# Tuning a minibinder against a bacterial DNA alkylation repair protein

A lone phenylalanine sits on a helix at the binding site, in a surface rich in charged side chains. It belongs to our target, a DNA alkylation repair protein from an Erysipelotrichaceae bacterium, which we approach with a 65-residue minibinder. Every structure and binding outcome here is computed, and none is measured.

Target sequence: MNTTVSSILEEIAPLANETTQRIYNKQGMQEKILGINKGPLRKLAIKIKTNHKLGLELWESNIFEARIISSMILDPAQLDITSLENLIKQSTSTMVIDELTFEVFESIKDPKTYIDQWMNHPDLRLQRSAWNMAIVLIHRKKLTDQEMEDLYTIIEEKLLSTEPIVQYEMNRCLCEIGITHPKFTERCLALGERLGLYKEMKVSKGCTSPYAPDWINAVLRRK

Starting binder: MKIEEIFRELMDNGNFSNSFEVAEAFADALEENGFSSSEGEKLISALESGSHRHIDYDKLIEKYL

In silico complex, binder last:
Amino acid sequence: MNTTVSSILEEIAPLANETTQRIYNKQGMQEKILGINKGPLRKLAIKIKTNHKLGLELWESNIFEARIISSMILDPAQLDITSLENLIKQSTSTMVIDELTFEVFESIKDPKTYIDQWMNHPDLRLQRSAWNMAIVLIHRKKLTDQEMEDLYTIIEEKLLSTEPIVQYEMNRCLCEIGITHPKFTERCLALGERLGLYKEMKVSKGCTSPYAPDWINAVLRRK
Amino acid sequence: MKIEEIFRELMDNGNFSNSFEVAEAFADALEENGFSSSEGEKLISALESGSHRHIDYDKLIEKYL
Repeated sequence: MNTTVSSILEEIAPLANETTQRIYNKQGMQEKILGINKGPLRKLAIKIKTNHKLGLELWESNIFEARIISSMILDPAQLDITSLENLIKQSTSTMVIDELTFEVFESIKDPKTYIDQWMNHPDLRLQRSAWNMAIVLIHRKKLTDQEMEDLYTIIEEKLLSTEPIVQYEMNRCLCEIGITHPKFTERCLALGERLGLYKEMKVSKGCTSPYAPDWINAVLRRK
Repeated sequence: MKIEEIFRELMDNGNFSNSFEVAEAFADALEENGFSSSEGEKLISALESGSHRHIDYDKLIEKYL
């Protein structure tokens, strides 16, 4: 199979739609947008499997959908902290940044080192990725109680003053601590209520508010 | 709509970055369509504990739904 950047772009171009394009354009990313949902892109990436060279070539196109596919086909074993920083700093799409972060996480030998280096980095995109890595470690019960106390303290002190690109993930981290660690649940509920972040945010029918007390309680009620 | 179709439509049209988001959205979609989230519990649990790399939802449907 002759899989190239051009052949991929030709294959996915007919899948573009105006609704998706409008949604992506509202996010204000600098990448060129075709307007294709991730589902079809994921199906194509699964067919391609791992192809690091093609992944880098797709990334260089500066096309949003190509970077989503790139994130899914890059060889995580060929990436290190410096190369990941370089890729992340090229994107202004949180969707691209998050896709790359979660796709490579499983191959990172010491994700706590990334978290330590990135959580206070001057580039907010790296800070966002650090919080997302912390969320995975919380879900997998890989943080000690003291490490969770340290995150809780940072959230308590900084959540309301943090820029939106990082703030949403910090708030999510608070929720995930409260959901996955019962000894922290009441404290996370109380902190979320005291800080009030997203309390007045309107959400679509059937969606759970990002307001931490509502989110934590909604998930715990399902369990 | 069938549970399998709910999940397929979710994955085709959604813009999820990780399997935790998929699990949460699937639980919500089940309840919105008149099912209990417990009817998808095996898939939801697999998404919560599984790898974020290459979420292959055709394989997930085959195995869990």

The phenylalanine is target F102, and binder S17, N18 and H52 start out against it. The binder's first helix lies by target K43, while its second runs past target V136, H139, R172 and R222. Each round mutates the best design so far.

## Round 1: D12E and H52N

Problem: Should the D12E, H52N variant bind worse than the starting design?

Solution: No, it is predicted to bind better, and both mutations carry forward. In the first helix, the longer E12 keeps the salt bridge to target K43. In a loop, N52 still lies against target F102 and adds a backbone hydrogen bond to target E106. Either mutation could be responsible.

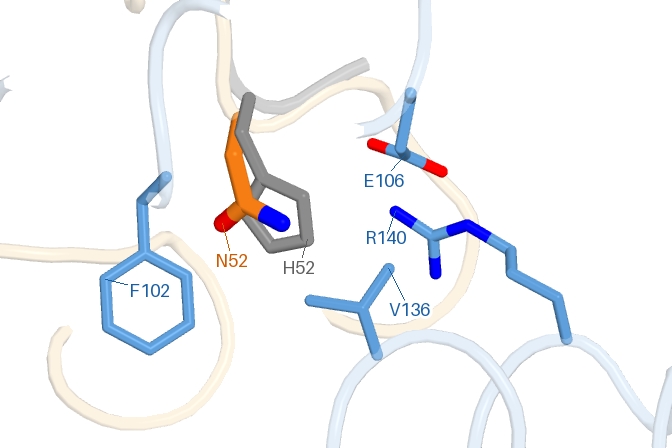
H52N near target F102 and E106, with the old side chain gray, the new one orange and target residues blue. The close-ups each come from a single predicted structure, whose polar contacts are dashed; the text follows the consensus of the predictions, so the two can differ.

## Round 2: F16M and D58N

Problem: Does the F16M, D58N variant retain, exceed or fall short of the binding of the best design so far?

Solution: It falls far short in the prediction, and the binder shifts position. Loop residue F16 makes a backbone hydrogen bond to target R42, whereas M16 only grazes target K38 and E99. In the fourth helix, neutral N58 gives up the salt bridge to target K43. Both losses may matter.

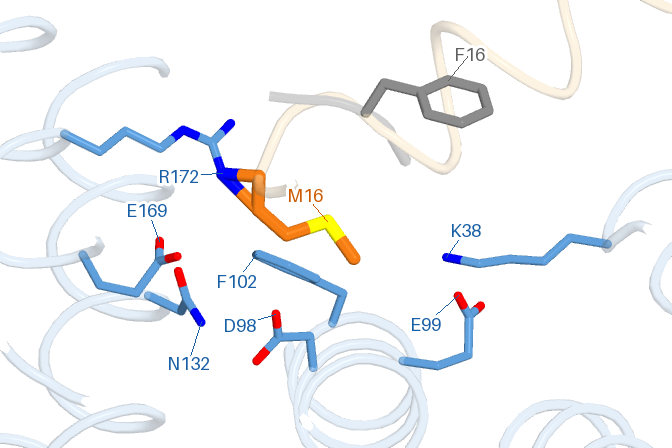
F16M near target K38, E99 and F102, with the old binder laid onto the new pose.

## Round 3: M11L and F20T

Problem: How do M11L and F20T alter the way the binder recognises the target?

Solution: Predicted recognition worsens sharply, and the binder cannot be placed reliably. M11, in the first helix, only brushes target G39 and R42. F20, in the second, rests on target I135, V136, H139 and R140. A small threonine probably cannot cover that patch, though M11L may contribute.

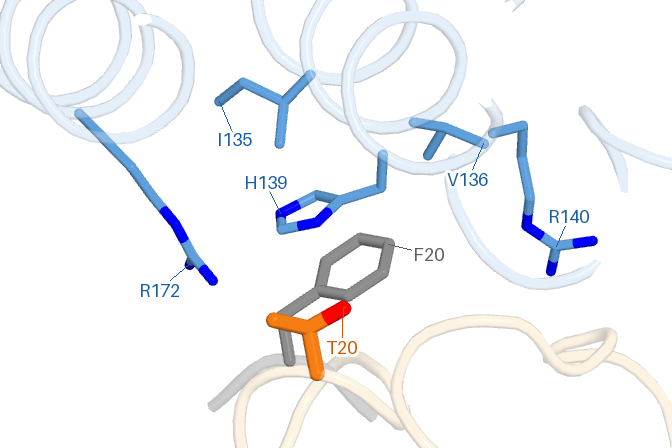
F20T near target I135, V136, H139 and R140.

## Round 4: N18D

Problem: Is the N18D variant worth pursuing for binding?

Solution: Yes, it is expected to bind better, and we keep it. This loop residue stays against target F102 and gains a salt bridge to target R172. Aspartate is nearly the same shape as asparagine, so the added charge is the likely benefit.

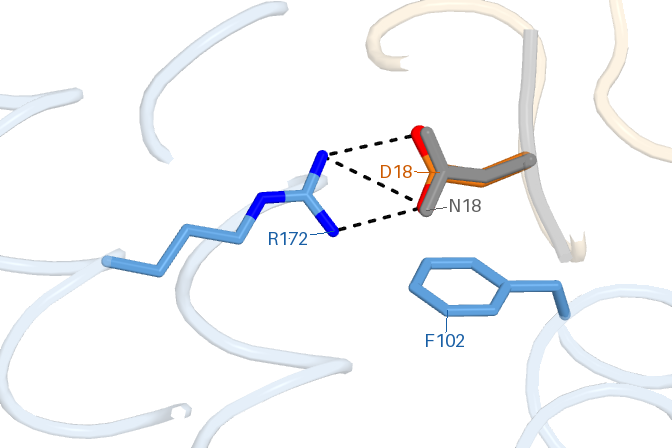
N18D beside target F102 and R172.

## Round 5: D18W and E24F

Problem: Should we expect the D18W, E24F variant to bind worse than the best design so far?

Solution: Yes, far worse by prediction. W18 spreads over target F102, I135 and V136 but forfeits the salt bridge to target R172. In the second helix, F24 touches target T208 and V219, ending the glutamate's like-charge approach to target E176 but also its hydrogen bond to target W215. The greasy contacts apparently do not repay the lost polar ones.

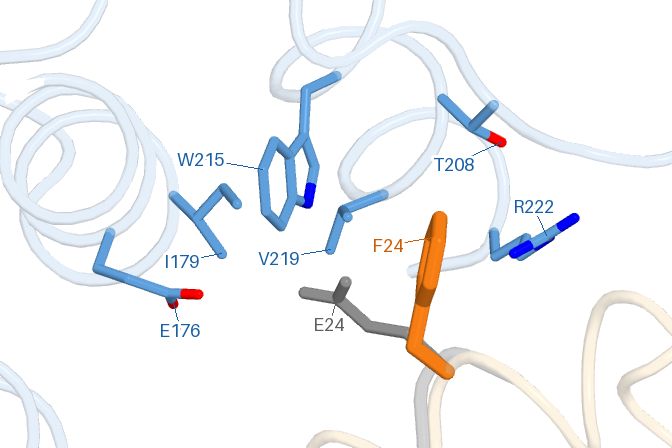
E24F among target E176, T208, W215 and V219.

## Round 6: N13Q and F20L

Problem: With N13Q and F20L, does the binder retain, exceed or fall short of the best design so far?

Solution: Its predicted binding falls well short. Position 13, in the first helix, hardly reaches target N37 with either amide. L20 keeps the contact with target H139 but loses target V136. This suggests that leucine covers the patch less well than a flat ring, although N13Q is not cleared.

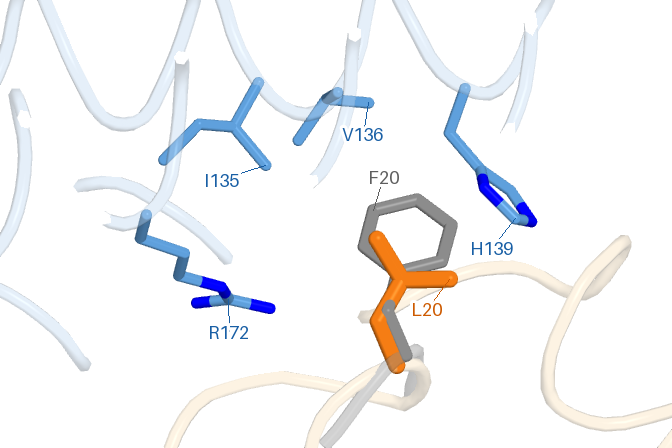
F20L near target V136 and H139.

## Round 7: F20Y and S51D

Problem: What do F20Y and S51D do to recognition of the target?

Solution: Recognition is predicted to worsen. Y20 keeps the ring's contacts with target V136 and H139. Loop residue 51 still sits against target E106, but now sets one negative charge beside another. Repulsion is a plausible cause, though the tyrosine hydroxyl may also cost something.

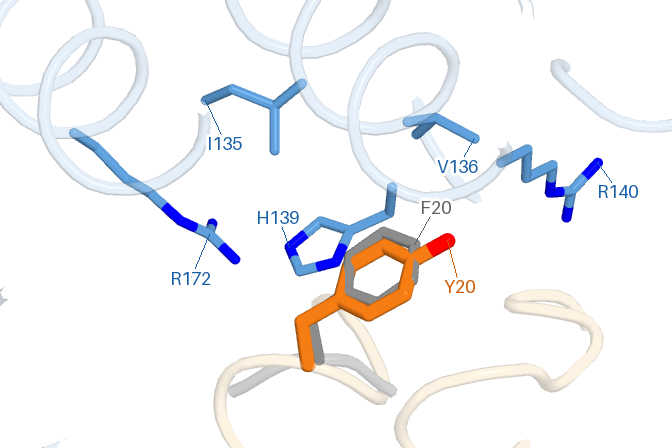
F20Y near target V136, H139 and R140.

## Round 8: D18M and N52Q

Problem: Is the variant with D18M and N52Q worth pursuing?

Solution: No, its predicted binding is much worse, and no trustworthy pose emerges. D18 and N52 both lie against target F102, and both replacements are longer. Methionine also cannot pair with target R172. Crowding or the missing charge could explain the result.

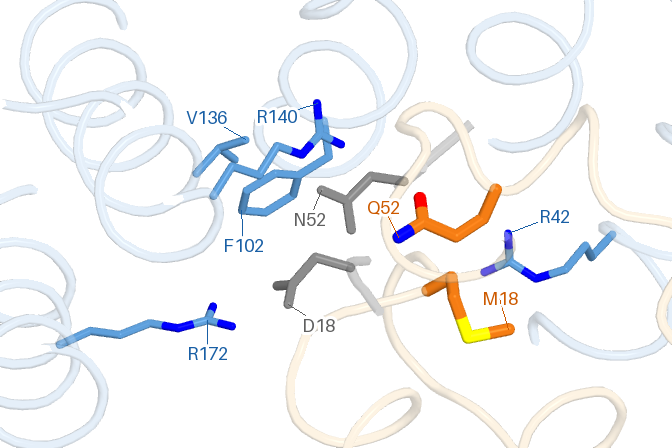
N52Q and D18M near target F102 and R172.

## Round 9: S51Q

Problem: Should the S51Q variant bind worse than the best design so far?

Solution: Yes, the prediction is far worse. Serine sits against target E106, while glutamine only skims target E106 and R140. Elsewhere, binder S17 loses its contact with target F102. Glutamine is neutral, so charge repulsion cannot explain this loss; the loop may simply need a small residue here.

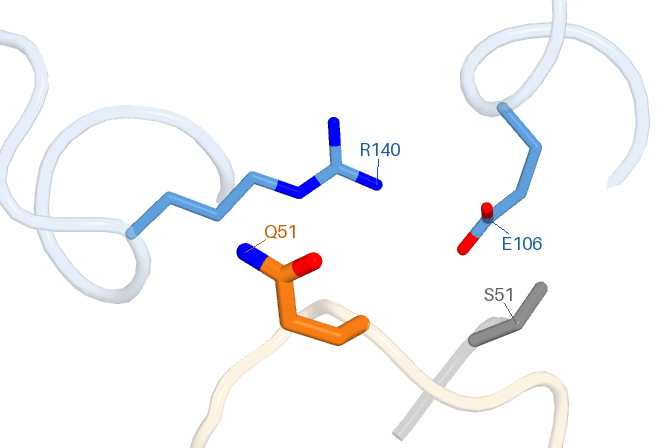
S51Q near target E106 and R140.

## Round 10: E24Y and N52D

Problem: Does the E24Y, N52D variant retain, exceed or fall short of the binding of the best design so far?

Solution: It exceeds it in the prediction, and both mutations carry forward. Binder E24 puts a negative charge near target E176. Tyrosine instead hydrogen-bonds to that glutamate and lies against it and target W215 and V219. D52 leaves target F102 and finds no lasting partner.

The tyrosine is the likelier source of the gain, since it offers a ring plus the hydroxyl that F24 lacks. Neither substitution at 24 is tested alone, however.

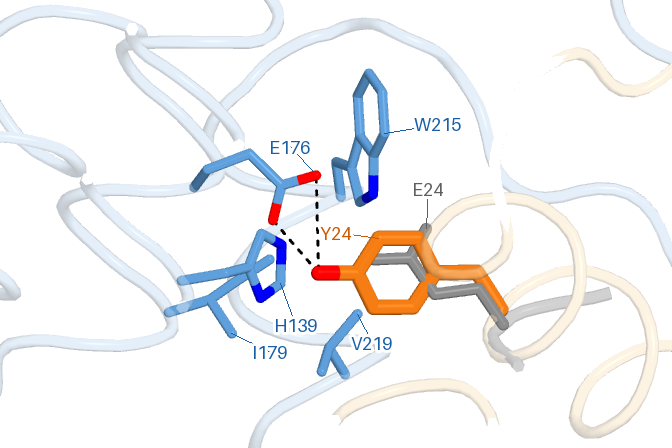
E24Y among target E176, W215 and V219.

## Round 11: R53K

Problem: How does R53K alter the way the binder recognises the target?

Solution: Modelled recognition worsens greatly. This loop arginine only brushes target E103 and E106, and lysine keeps the charge and a faint contact with target E103. Binder E31 loses its salt bridge to target R222, and binder H54 its backbone hydrogen bond to target R42. The local contacts do not explain so large a drop.

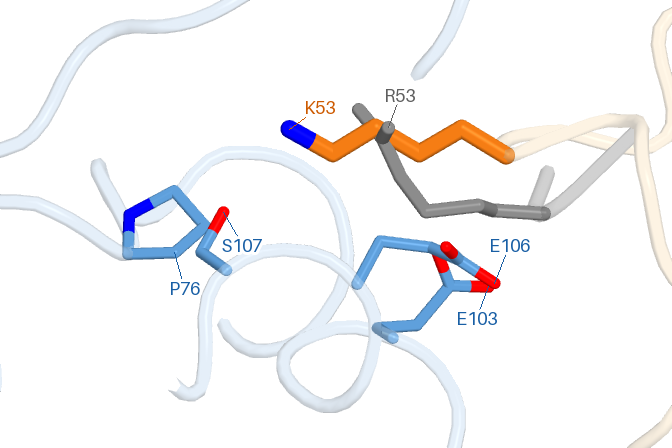
R53K near target E103 and E106.

## Round 12: E12Y and E21N

Problem: Are E12Y and E21N worth pursuing for binding?

Solution: No, the variant is expected to bind worse. E12 by now makes a backbone hydrogen bond to target N37; Y12 rests on target N37 and P40 and bonds backbone to backbone with target G39. In the second helix, N21 gives up the salt bridge to target R172, and binder N15 also loses its hydrogen bonds to target Y24 and N37. The lost polar contacts probably outweigh the new ones.

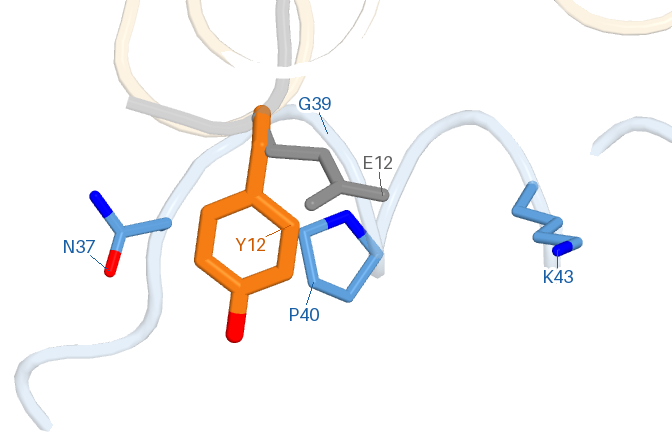
E12Y near target N37, G39 and P40.

## Round 13: S37N

Problem: Should we expect the binder's S37N variant to bind worse than the best design so far?

Solution: No, it is predicted to bind about the same, and serine stays. Both small polar residues lie against target R222 from the third helix, so the swap seems to offer nothing new.

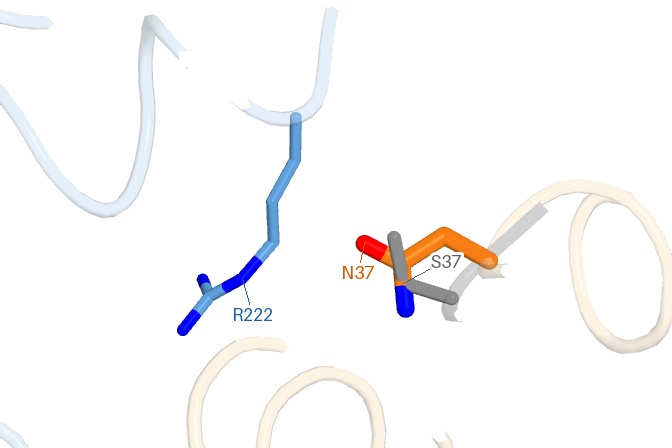
S37N beside target R222.

## Round 14: A27L and D58E

Problem: With A27L and D58E, does the binder retain, exceed or fall short of the best design so far?

Solution: Its computed binding falls far short. In the second helix, L27 contacts target R222 just as alanine does, so the bulk adds no partner. E58 keeps the charge yet loses the salt bridge to target K43. Together with D58N, this hints that both charge and length matter at 58, though each has a companion mutation.

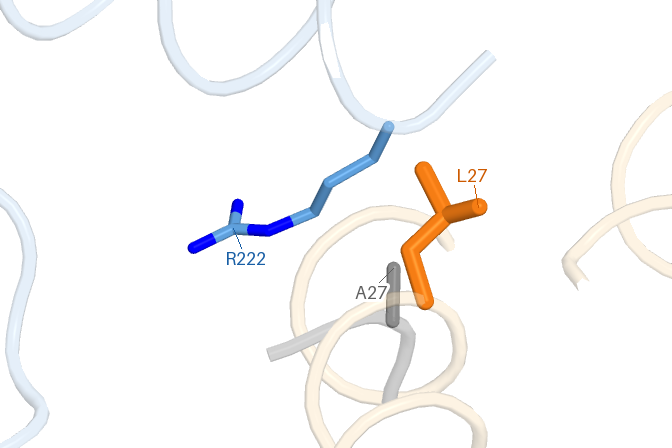
A27L beside target R222.

## Round 15: F20R and E48R

Problem: How do F20R and E48R change recognition of the target?

Solution: Predicted recognition worsens. R20 still lies on target V136 and H139 and gains a salt bridge to target E106, but comes close to target R172. In the third helix, E48 only grazes target H139 and K223; R48 rests on the histidine and brings its charge near the lysine. These like-charge encounters may outweigh the new bridge.

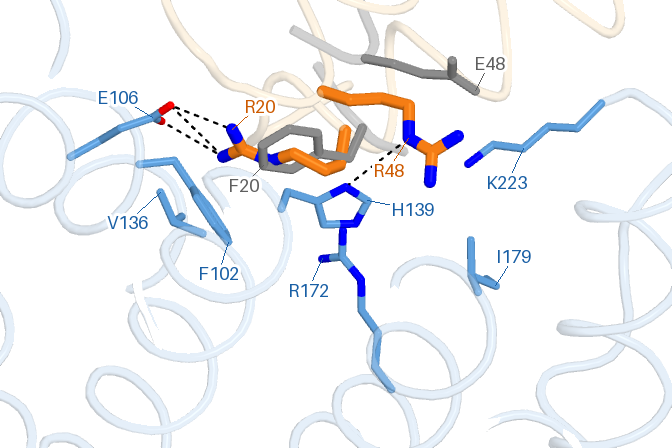
F20R and E48R near target E106, V136, H139, R172 and K223.

## Round 16: E12D and D18N

Problem: Is the E12D, D18N variant worth pursuing?

Solution: No, it is predicted to bind much worse. Both mutations restore starting residues. D12 trades the backbone hydrogen bond to target N37 for a salt bridge to target K43, while N18 stays on target F102 but loses the bridge to target R172. That agrees with round 4, though E12D may share the blame.

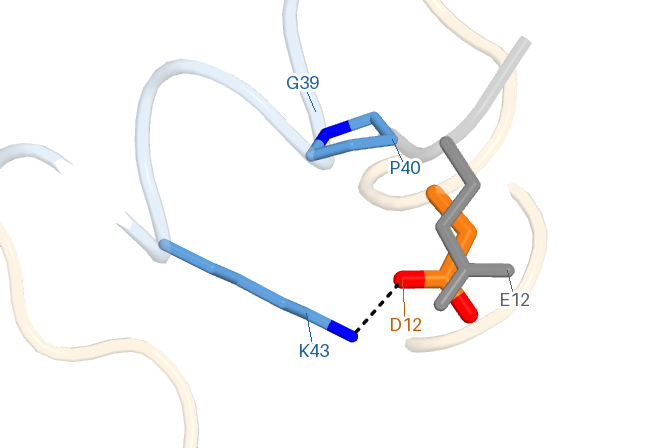
E12D near target G39, P40 and K43.

## Round 17: E12S and D56Y

Problem: Should the E12S, D56Y variant bind worse than the best design so far?

Solution: Yes, far worse in the prediction, with no dependable placement of the binder. Serine removes the charge and reach of E12, whose backbone bonds to target N37. Tyrosine puts a large ring where loop residue D56 meets target I46. Without a pose, the contacts cannot tell us which does the harm.

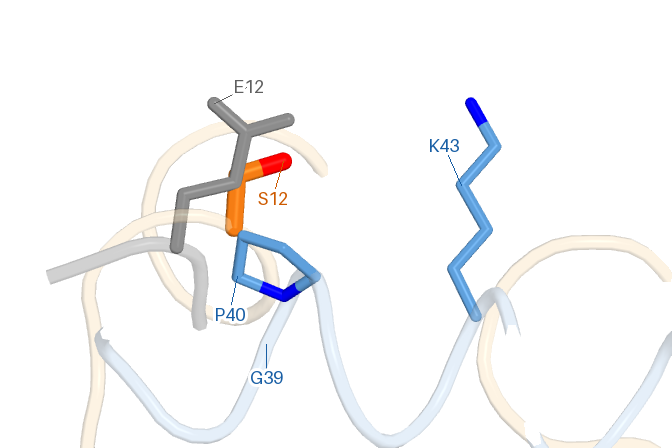
E12S near target G39, P40 and K43.

## What this target wants from a binder

The best design overall comes from round 10 and differs from the start by D12E, N18D, E24Y and H52D. It is predicted to bind far better than the start, with a confidently modelled interface.

Final binder: MKIEEIFRELMENGNFSDSFEVAYAFADALEENGFSSSEGEKLISALESGSDRHIDYDKLIEKYL

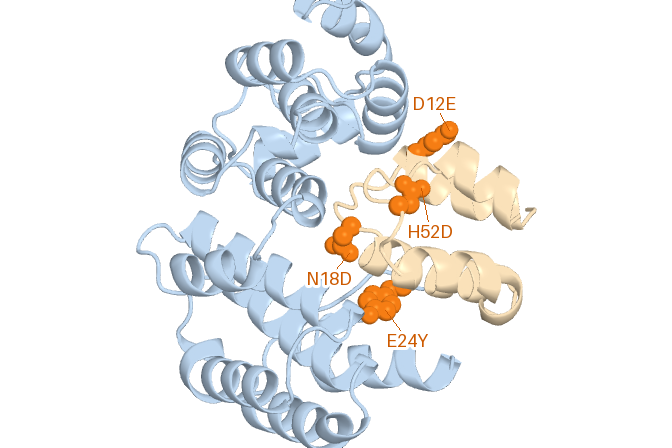
The final complex, with the target pale blue, the binder pale orange and the side chains that differ from the start as orange spheres.

The predictions favor acidic side chains facing the target's basic ones: binder D18 and E21 at target R172, binder D28 and E31 at target R222, and binder D58 at target K43. D18 has the cleanest evidence, while D28 and E31 are supported only by their contacts. Binder N15 and S17, also never varied, secure the loop around target K38.

They also favor phenylalanine at binder position 20, over target V136 and H139, and tyrosine at 24, where the ring meets target W215 and V219 and the hydroxyl can reach target E176. Both preferences rest on paired mutations. Single mutations support keeping the small S51 and, for reasons the contacts leave open, R53.

The predictions disfavor setting like charges near target E106, R172 or K223, and trading a salt bridge for hydrophobic bulk. Even a swap that preserves charge, such as R53K, can carry a large predicted cost.